User: A phenylalanine on an exposed strand, beside a helix, marks the binding site on this LarC family nickel insertion protein from Candidatus Micrarchaeota. The binder is a 63-residue minibinder.

Target: MIEECMLETNLDDISGEILGYTAERLLAEGAKDVCFIPIFAKKGRPGFMLQVICEKKDSRRLAAIIMEETGTLGVREVIFRKHIAKRKIKEVKTKFGKVRVKISETPGLNRVKPEYEDVRKISMKLKKPYREVYDEIVKSFQRQF

Starting binder: GLDPADRRAIPVTIRYFRDEDDRPRVQFTILYLYRSGSLSSEIHEHPAGNPRLVSRYLALLDQ

How do they fit together?

Expert: The binder's first strand pairs with the target strand carrying that residue, Phe36, while a binder helix and the loop before it lie against the target helix around Gly20. All structures and binding outcomes here are computed predictions, with no measurements behind them. Each step mutates the working design, the best binder so far, and is compared with it.

User: What does Ser38Glu do in the binder's third strand?

Expert: Predicted affinity is about the same. Neither side chain keeps steady contact with the target. A salt bridge appears elsewhere, between binder Arg52 and target Glu17, without evident benefit. Serine stays.

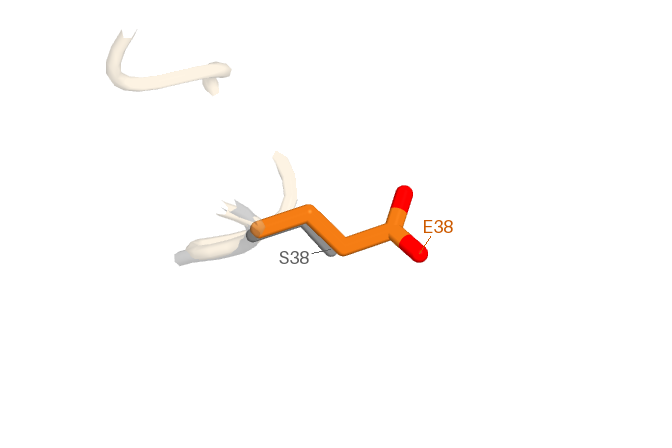
Ser38Glu, with no target residue close enough to draw; close-ups show old side chains in gray, new ones in orange and target residues in blue. Dashes in these pictures mark polar contacts in a single prediction; some don't hold up in repeat predictions, and the text doesn't count them.

User: And Tyr16Asn, in the first strand?

Expert: The binder is predicted to bind far worse. Tyrosine rests against target Ala23, Glu24, Val34 and Phe36, and its backbone hydrogen-bonds to that of Val34. With asparagine, the complex cannot be modelled reliably. A short polar side chain probably cannot fill the space between the target's helix and strand, so tyrosine remains.

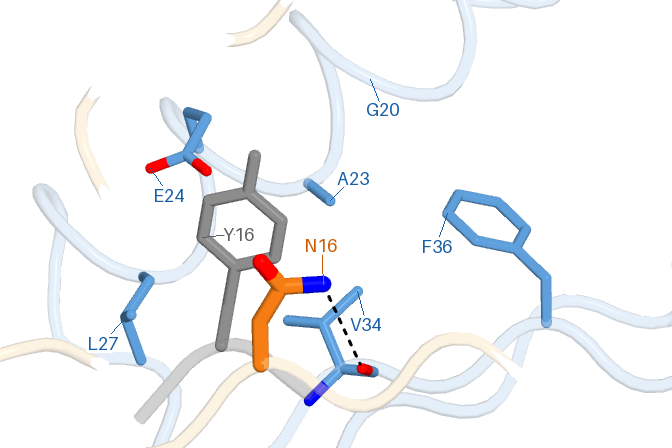
Tyr16Asn beside target Ala23, Glu24, Val34 and Phe36.

User: What about Ile14Ser, on the same strand?

Expert: Predicted affinity falls. Isoleucine makes a backbone hydrogen bond to target Phe36 and nestles against Phe36 and Phe48. Serine leaves the binder's placement uncertain. It could offer the same backbone bond, so the likely loss is hydrophobic cover for those rings. Isoleucine is retained.

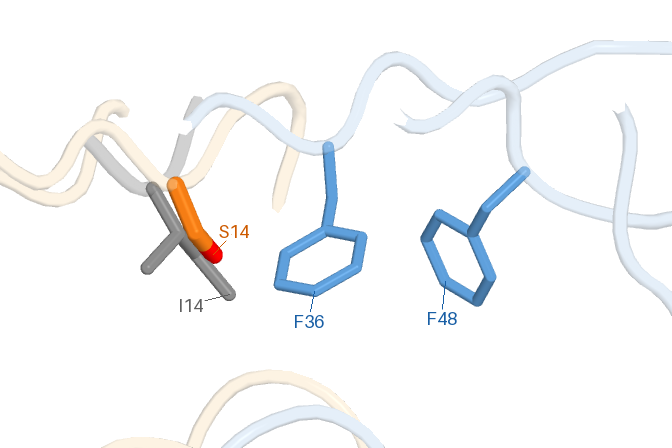
Ile14Ser beside target Phe36 and Phe48.

User: How does Pro11Ala fare, near the start of that strand?

Expert: Predicted affinity rises sharply. Proline has no lasting target contact, whereas alanine grazes target Pro38, and binder Tyr16 now also meets target Gly20. The new touch seems too light to explain so much; removing proline's backbone constraint may let the strand settle better. Ala11 enters the working design.

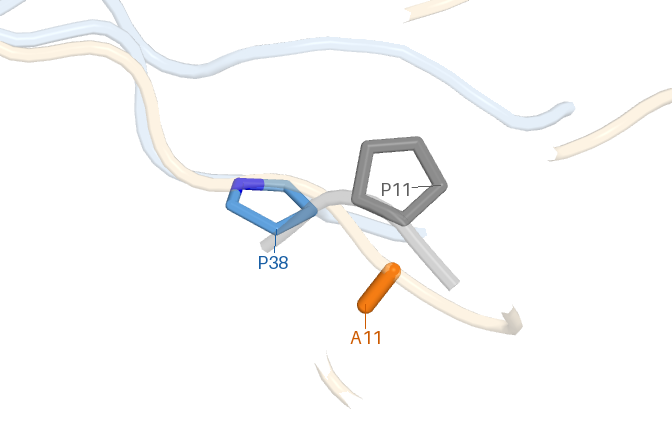
Pro11Ala near target Pro38, with the old binder laid onto the new pose.

User: What happens with Val12Ile/Ala48Asp, in the first strand and the loop before the helix?

Expert: Predicted affinity is much lower. Val12 lightly touches target Phe36, Pro38 and Phe48, and Ala48 leans on target Glu24. The mutant has no dependable binding arrangement. Aspartate might repel Glu24, or isoleucine might crowd the strand, but their effects cannot be separated. Both are dropped.

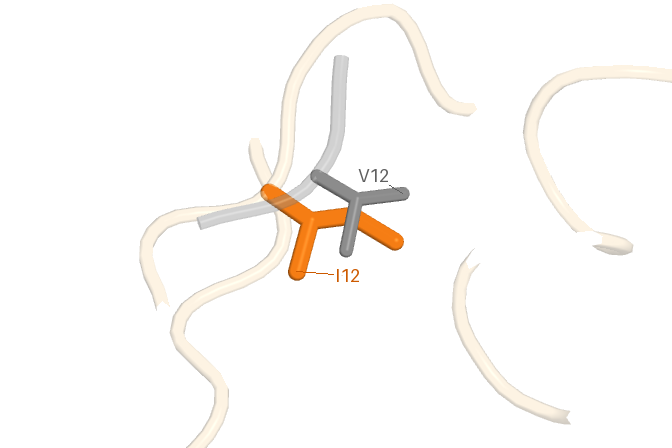
Val12Ile, with no target residue close enough to draw.

User: What does Ser38Glu do now that Ala11 is present?

Expert: Again, predicted affinity hardly moves. Both side chains stay clear of steady target contact, so the added charge apparently has no partner. The working design is unchanged.

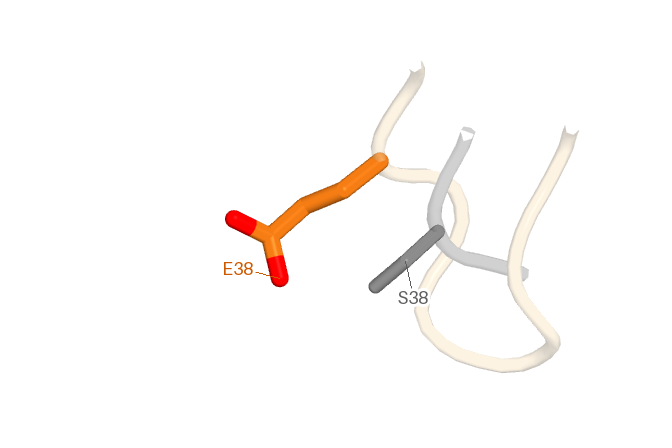
Ser38Glu, with no target residue within drawing range.

User: And Gly49Lys, in the loop before the helix?

Expert: The binder is predicted to bind about as well. Glycine's backbone hydrogen bond to target Glu24 gives way to a faint touch, and binder Ala48 loses its contact with Glu24. Meanwhile, binder Tyr16 gains contact with target Val34 and Phe36, and binder Glu20 makes a backbone hydrogen bond to target Lys102. These shifts may cancel out. Glycine stays.

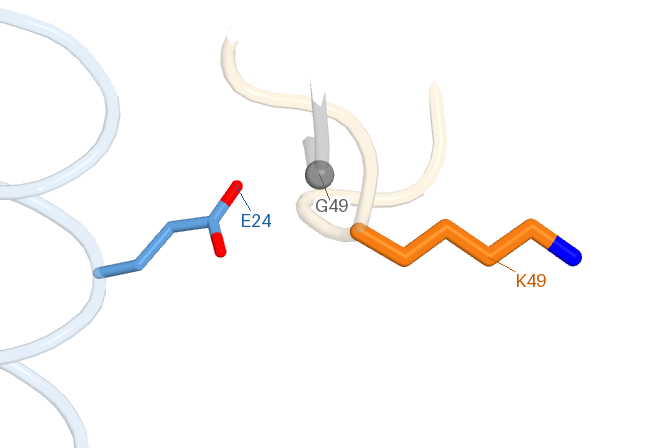
Gly49Lys beside target Glu24.

User: What comes of Thr13Ala, in the first strand?

Expert: There is little change in predicted affinity. Threonine skims target Cys35, Phe36 and Pro38, and alanine only the latter two. Binder Arg15 picks up target Cys35, and binder Arg18 replaces Tyr16 against target Leu27. This looks like an even exchange, and the mutation is not adopted.

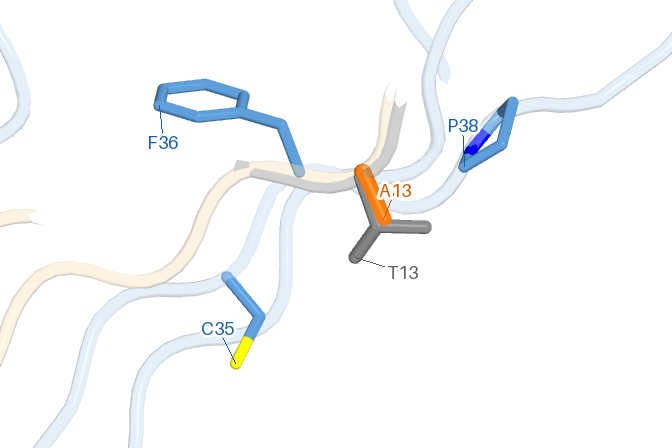
Thr13Ala beside target Cys35, Phe36 and Pro38.

User: How about Phe17Leu/Asn50His, in that strand and the loop?

Expert: Predicted affinity drops steeply. Phe17 brushes target Leu27, Lys32 and Asp33, and leucine still reaches the first two. His50 preserves the backbone hydrogen bond that Asn50 makes to target Glu24. Such small differences do not explain the drop. Either mutation might disturb the binder's own shape, and neither is kept.

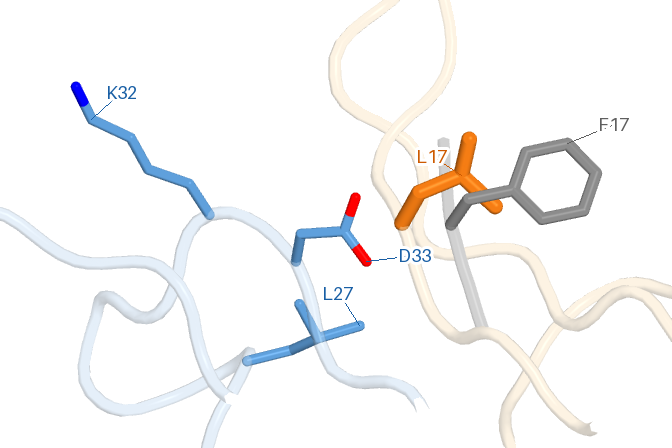
Phe17Leu beside target Leu27, Lys32 and Asp33.

User: What about Ala11Val/Ser55Met, in the first strand and the helix?

Expert: This pair is predicted to bind much worse. Valine sits more firmly on target Pro38 than alanine does. Methionine trades serine's hydrogen bond to the backbone of target Glu17 for contact with Gly16 and Glu17, and binder Pro51 loses target Tyr21. Bulk at position 55 may displace the helix, though valine could also contribute. Both are discarded.

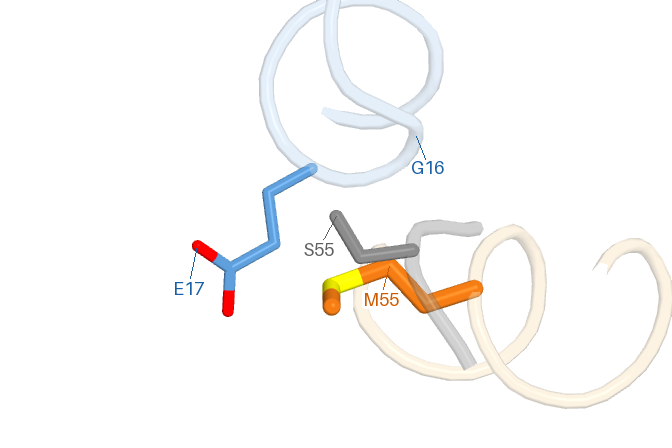
Ser55Met beside target Gly16 and Glu17.

User: And Val54Leu, in the helix?

Expert: A large fall in predicted affinity follows. Valine lies against target Gly16, where the lack of a side chain lets the helices approach closely. With leucine, no trustworthy fit emerges, plausibly because it is too long for the gap. Valine remains.

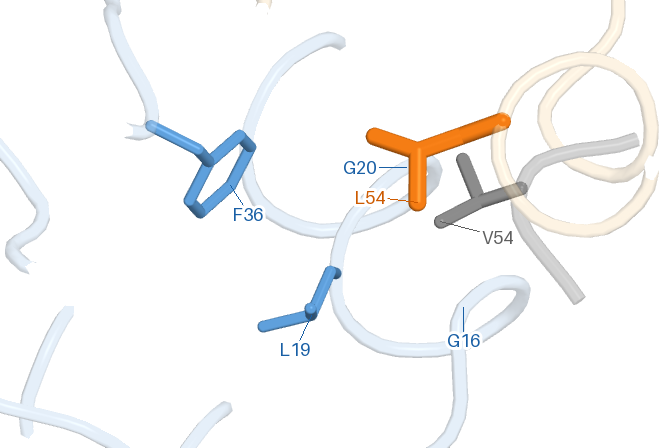
Val54Leu near target Gly16, Leu19, Gly20 and Phe36.

User: What does Gln27Arg/Leu31Phe do in the second strand?

Expert: The binder is predicted to bind better. Neither position holds a steady target contact before or after, and the one new feature, binder Asp21 approaching the like-charged target Glu115, should be unfavorable. The contacts therefore leave the gain unexplained. It may come from within the binder's fold, and cannot be assigned to either mutation alone. Both join the working design.

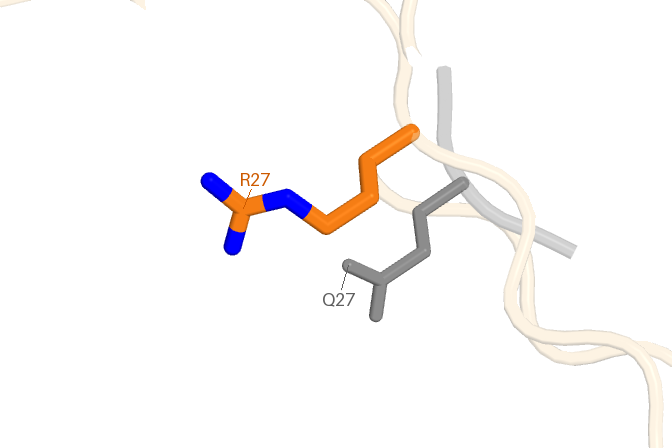
Gln27Arg, with no target residue close enough to draw.

User: How does Thr13Pro/Arg52Glu fare, in the first strand and the helix?

Expert: Predicted affinity stays roughly level. Proline replaces threonine's light contacts with a firmer one on target Pro38. Glu52 gives up arginine's salt bridge to target Glu17 and scarcely reaches it. Elsewhere, binder Arg15, Tyr16 and Pro51 gain contact with target Cys35, Phe36 and Glu24, respectively. Either the salt bridge matters little or these gains offset it. The pair is not carried forward.

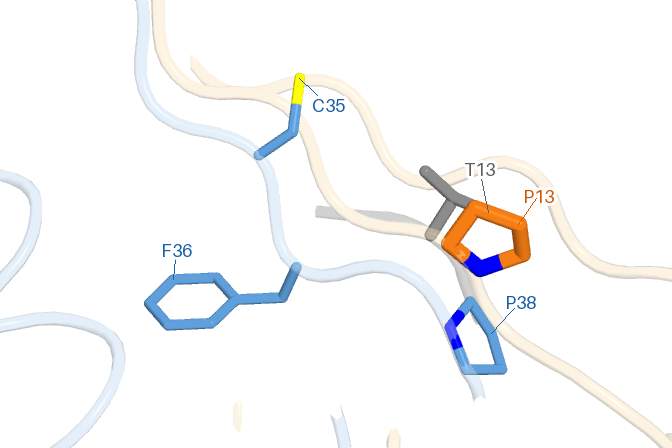
Thr13Pro beside target Cys35, Phe36 and Pro38.

User: And Tyr16Trp/Leu58Met, also in that strand and the helix?

Expert: Predicted affinity is far lower. Tyr16 fits against target Gly20, Ala23 and Glu24, and Leu58 against target Phe48, but the mutant cannot be placed with any certainty. Tryptophan may be too large where asparagine seemed too small, although methionine could share the blame. Neither is taken up.

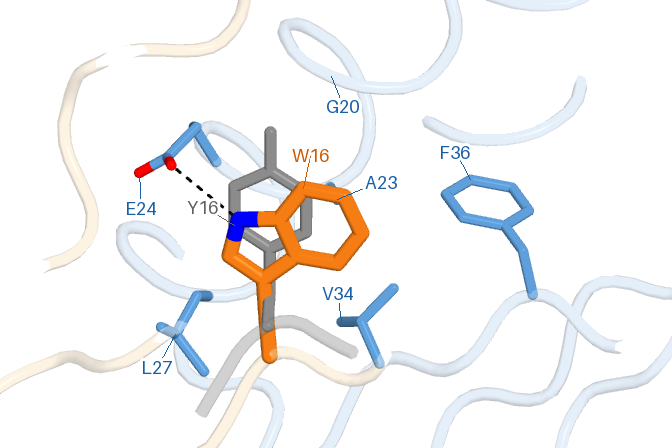
Tyr16Trp among target Gly20, Ala23, Glu24, Val34 and Phe36.

User: What about Ser55Leu alone?

Expert: It is predicted to bind far worse. Like methionine, leucine presses against target Gly16 and Glu17 and forfeits the hydrogen bond to the Glu17 backbone. Binder Pro51 gains target Glu24, but binder Tyr16 loses target Gly20. This single mutation suggests that the spot suits a small hydrogen-bonding side chain better than hydrophobic bulk. Serine stays.

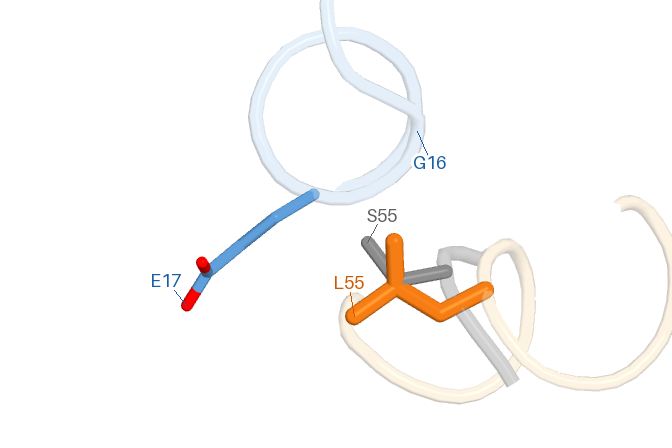
Ser55Leu beside target Gly16 and Glu17.

User: What does Thr13Ala do with Arg27 and Phe31 in the binder?

Expert: This time predicted affinity rises. As before, alanine keeps light contact with target Phe36 and Pro38 while binder Arg15 gains target Cys35. Now the close approach of binder Asp21 to target Glu115 also disappears. That repulsion arrived with the second-strand mutations, so relieving it may explain why alanine helps only in this setting. Ala13 goes into the working design.

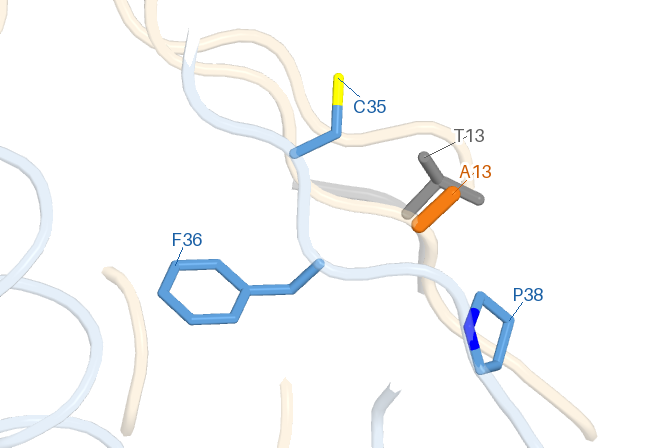
Thr13Ala next to target Cys35, Phe36 and Pro38.

User: And Glu20Phe, in the loop after the first strand?

Expert: Predicted affinity is essentially unchanged. Glutamate forms a salt bridge with target Lys113, whereas phenylalanine lies against target Lys102. Lysine offers both a charged tip and a nonpolar stem, so one kind of contact may substitute for the other. Glutamate is kept.

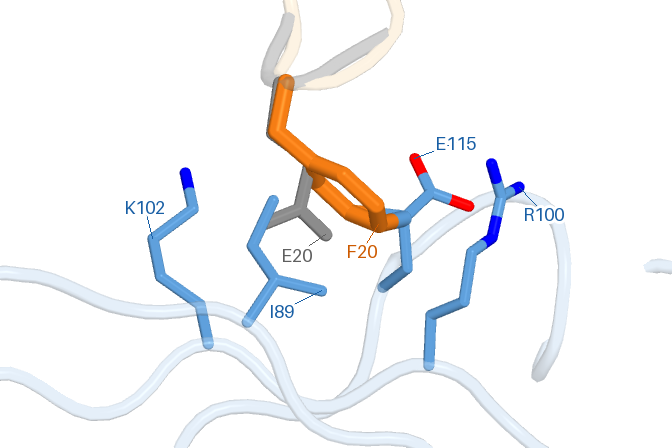
Glu20Phe near target Ile89, Arg100, Lys102 and Glu115, with the old binder laid onto the new pose.

User: Where does that leave the binder?

Expert: The best design carries Pro11Ala/Thr13Ala/Gln27Arg/Leu31Phe. It is predicted to bind far better than the starting binder, and its interface is modelled with confidence.

Final binder: GLDPADRRAIAVAIRYFRDEDDRPRVRFTIFYLYRSGSLSSEIHEHPAGNPRLVSRYLALLDQ

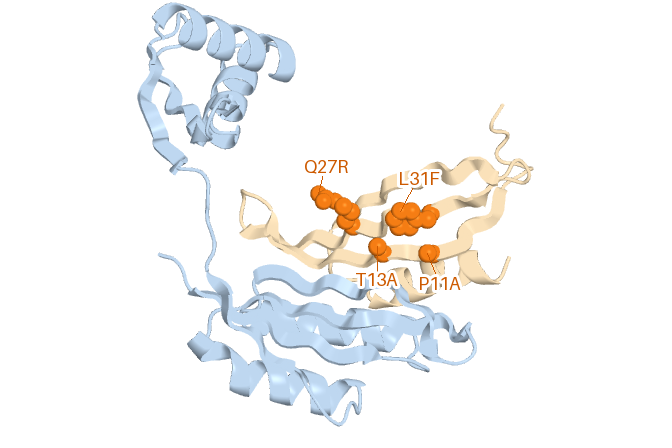
The final complex, with the target pale blue, the binder pale orange and side chains that differ from the start as orange spheres.

User: What does this target want from a binder?

Expert: The predictions favor a strand that pairs with target Val34 and Phe36. On it, hydrophobic Ile14 covers target Phe36 and Phe48, and aromatic Tyr16 meets the target helix at Gly20, Ala23 and Glu24. Binder Arg15 adds a salt bridge to target Asp33, though no step tests it. Alanine is favored over proline at binder position 11, and over threonine at 13 once Arg27 and Phe31 are present.

On the binder helix, the predictions favor compact side chains facing the target's Gly16 and Glu17: Val54 for a close fit and Ser55 for a hydrogen bond to the target backbone. Binder Pro51 and Leu58 add contact with target Tyr21 and Phe48, respectively, and the preceding loop's backbone holds target Glu24. Binder positions 20, 38 and 49 tolerate the replacements tried.

The things to avoid are small polar side chains at binder positions 14 and 16 and larger hydrophobic ones at 54 and 55. Aspartate at 48 and tryptophan at 16 are also suspect, though each appears only alongside another mutation.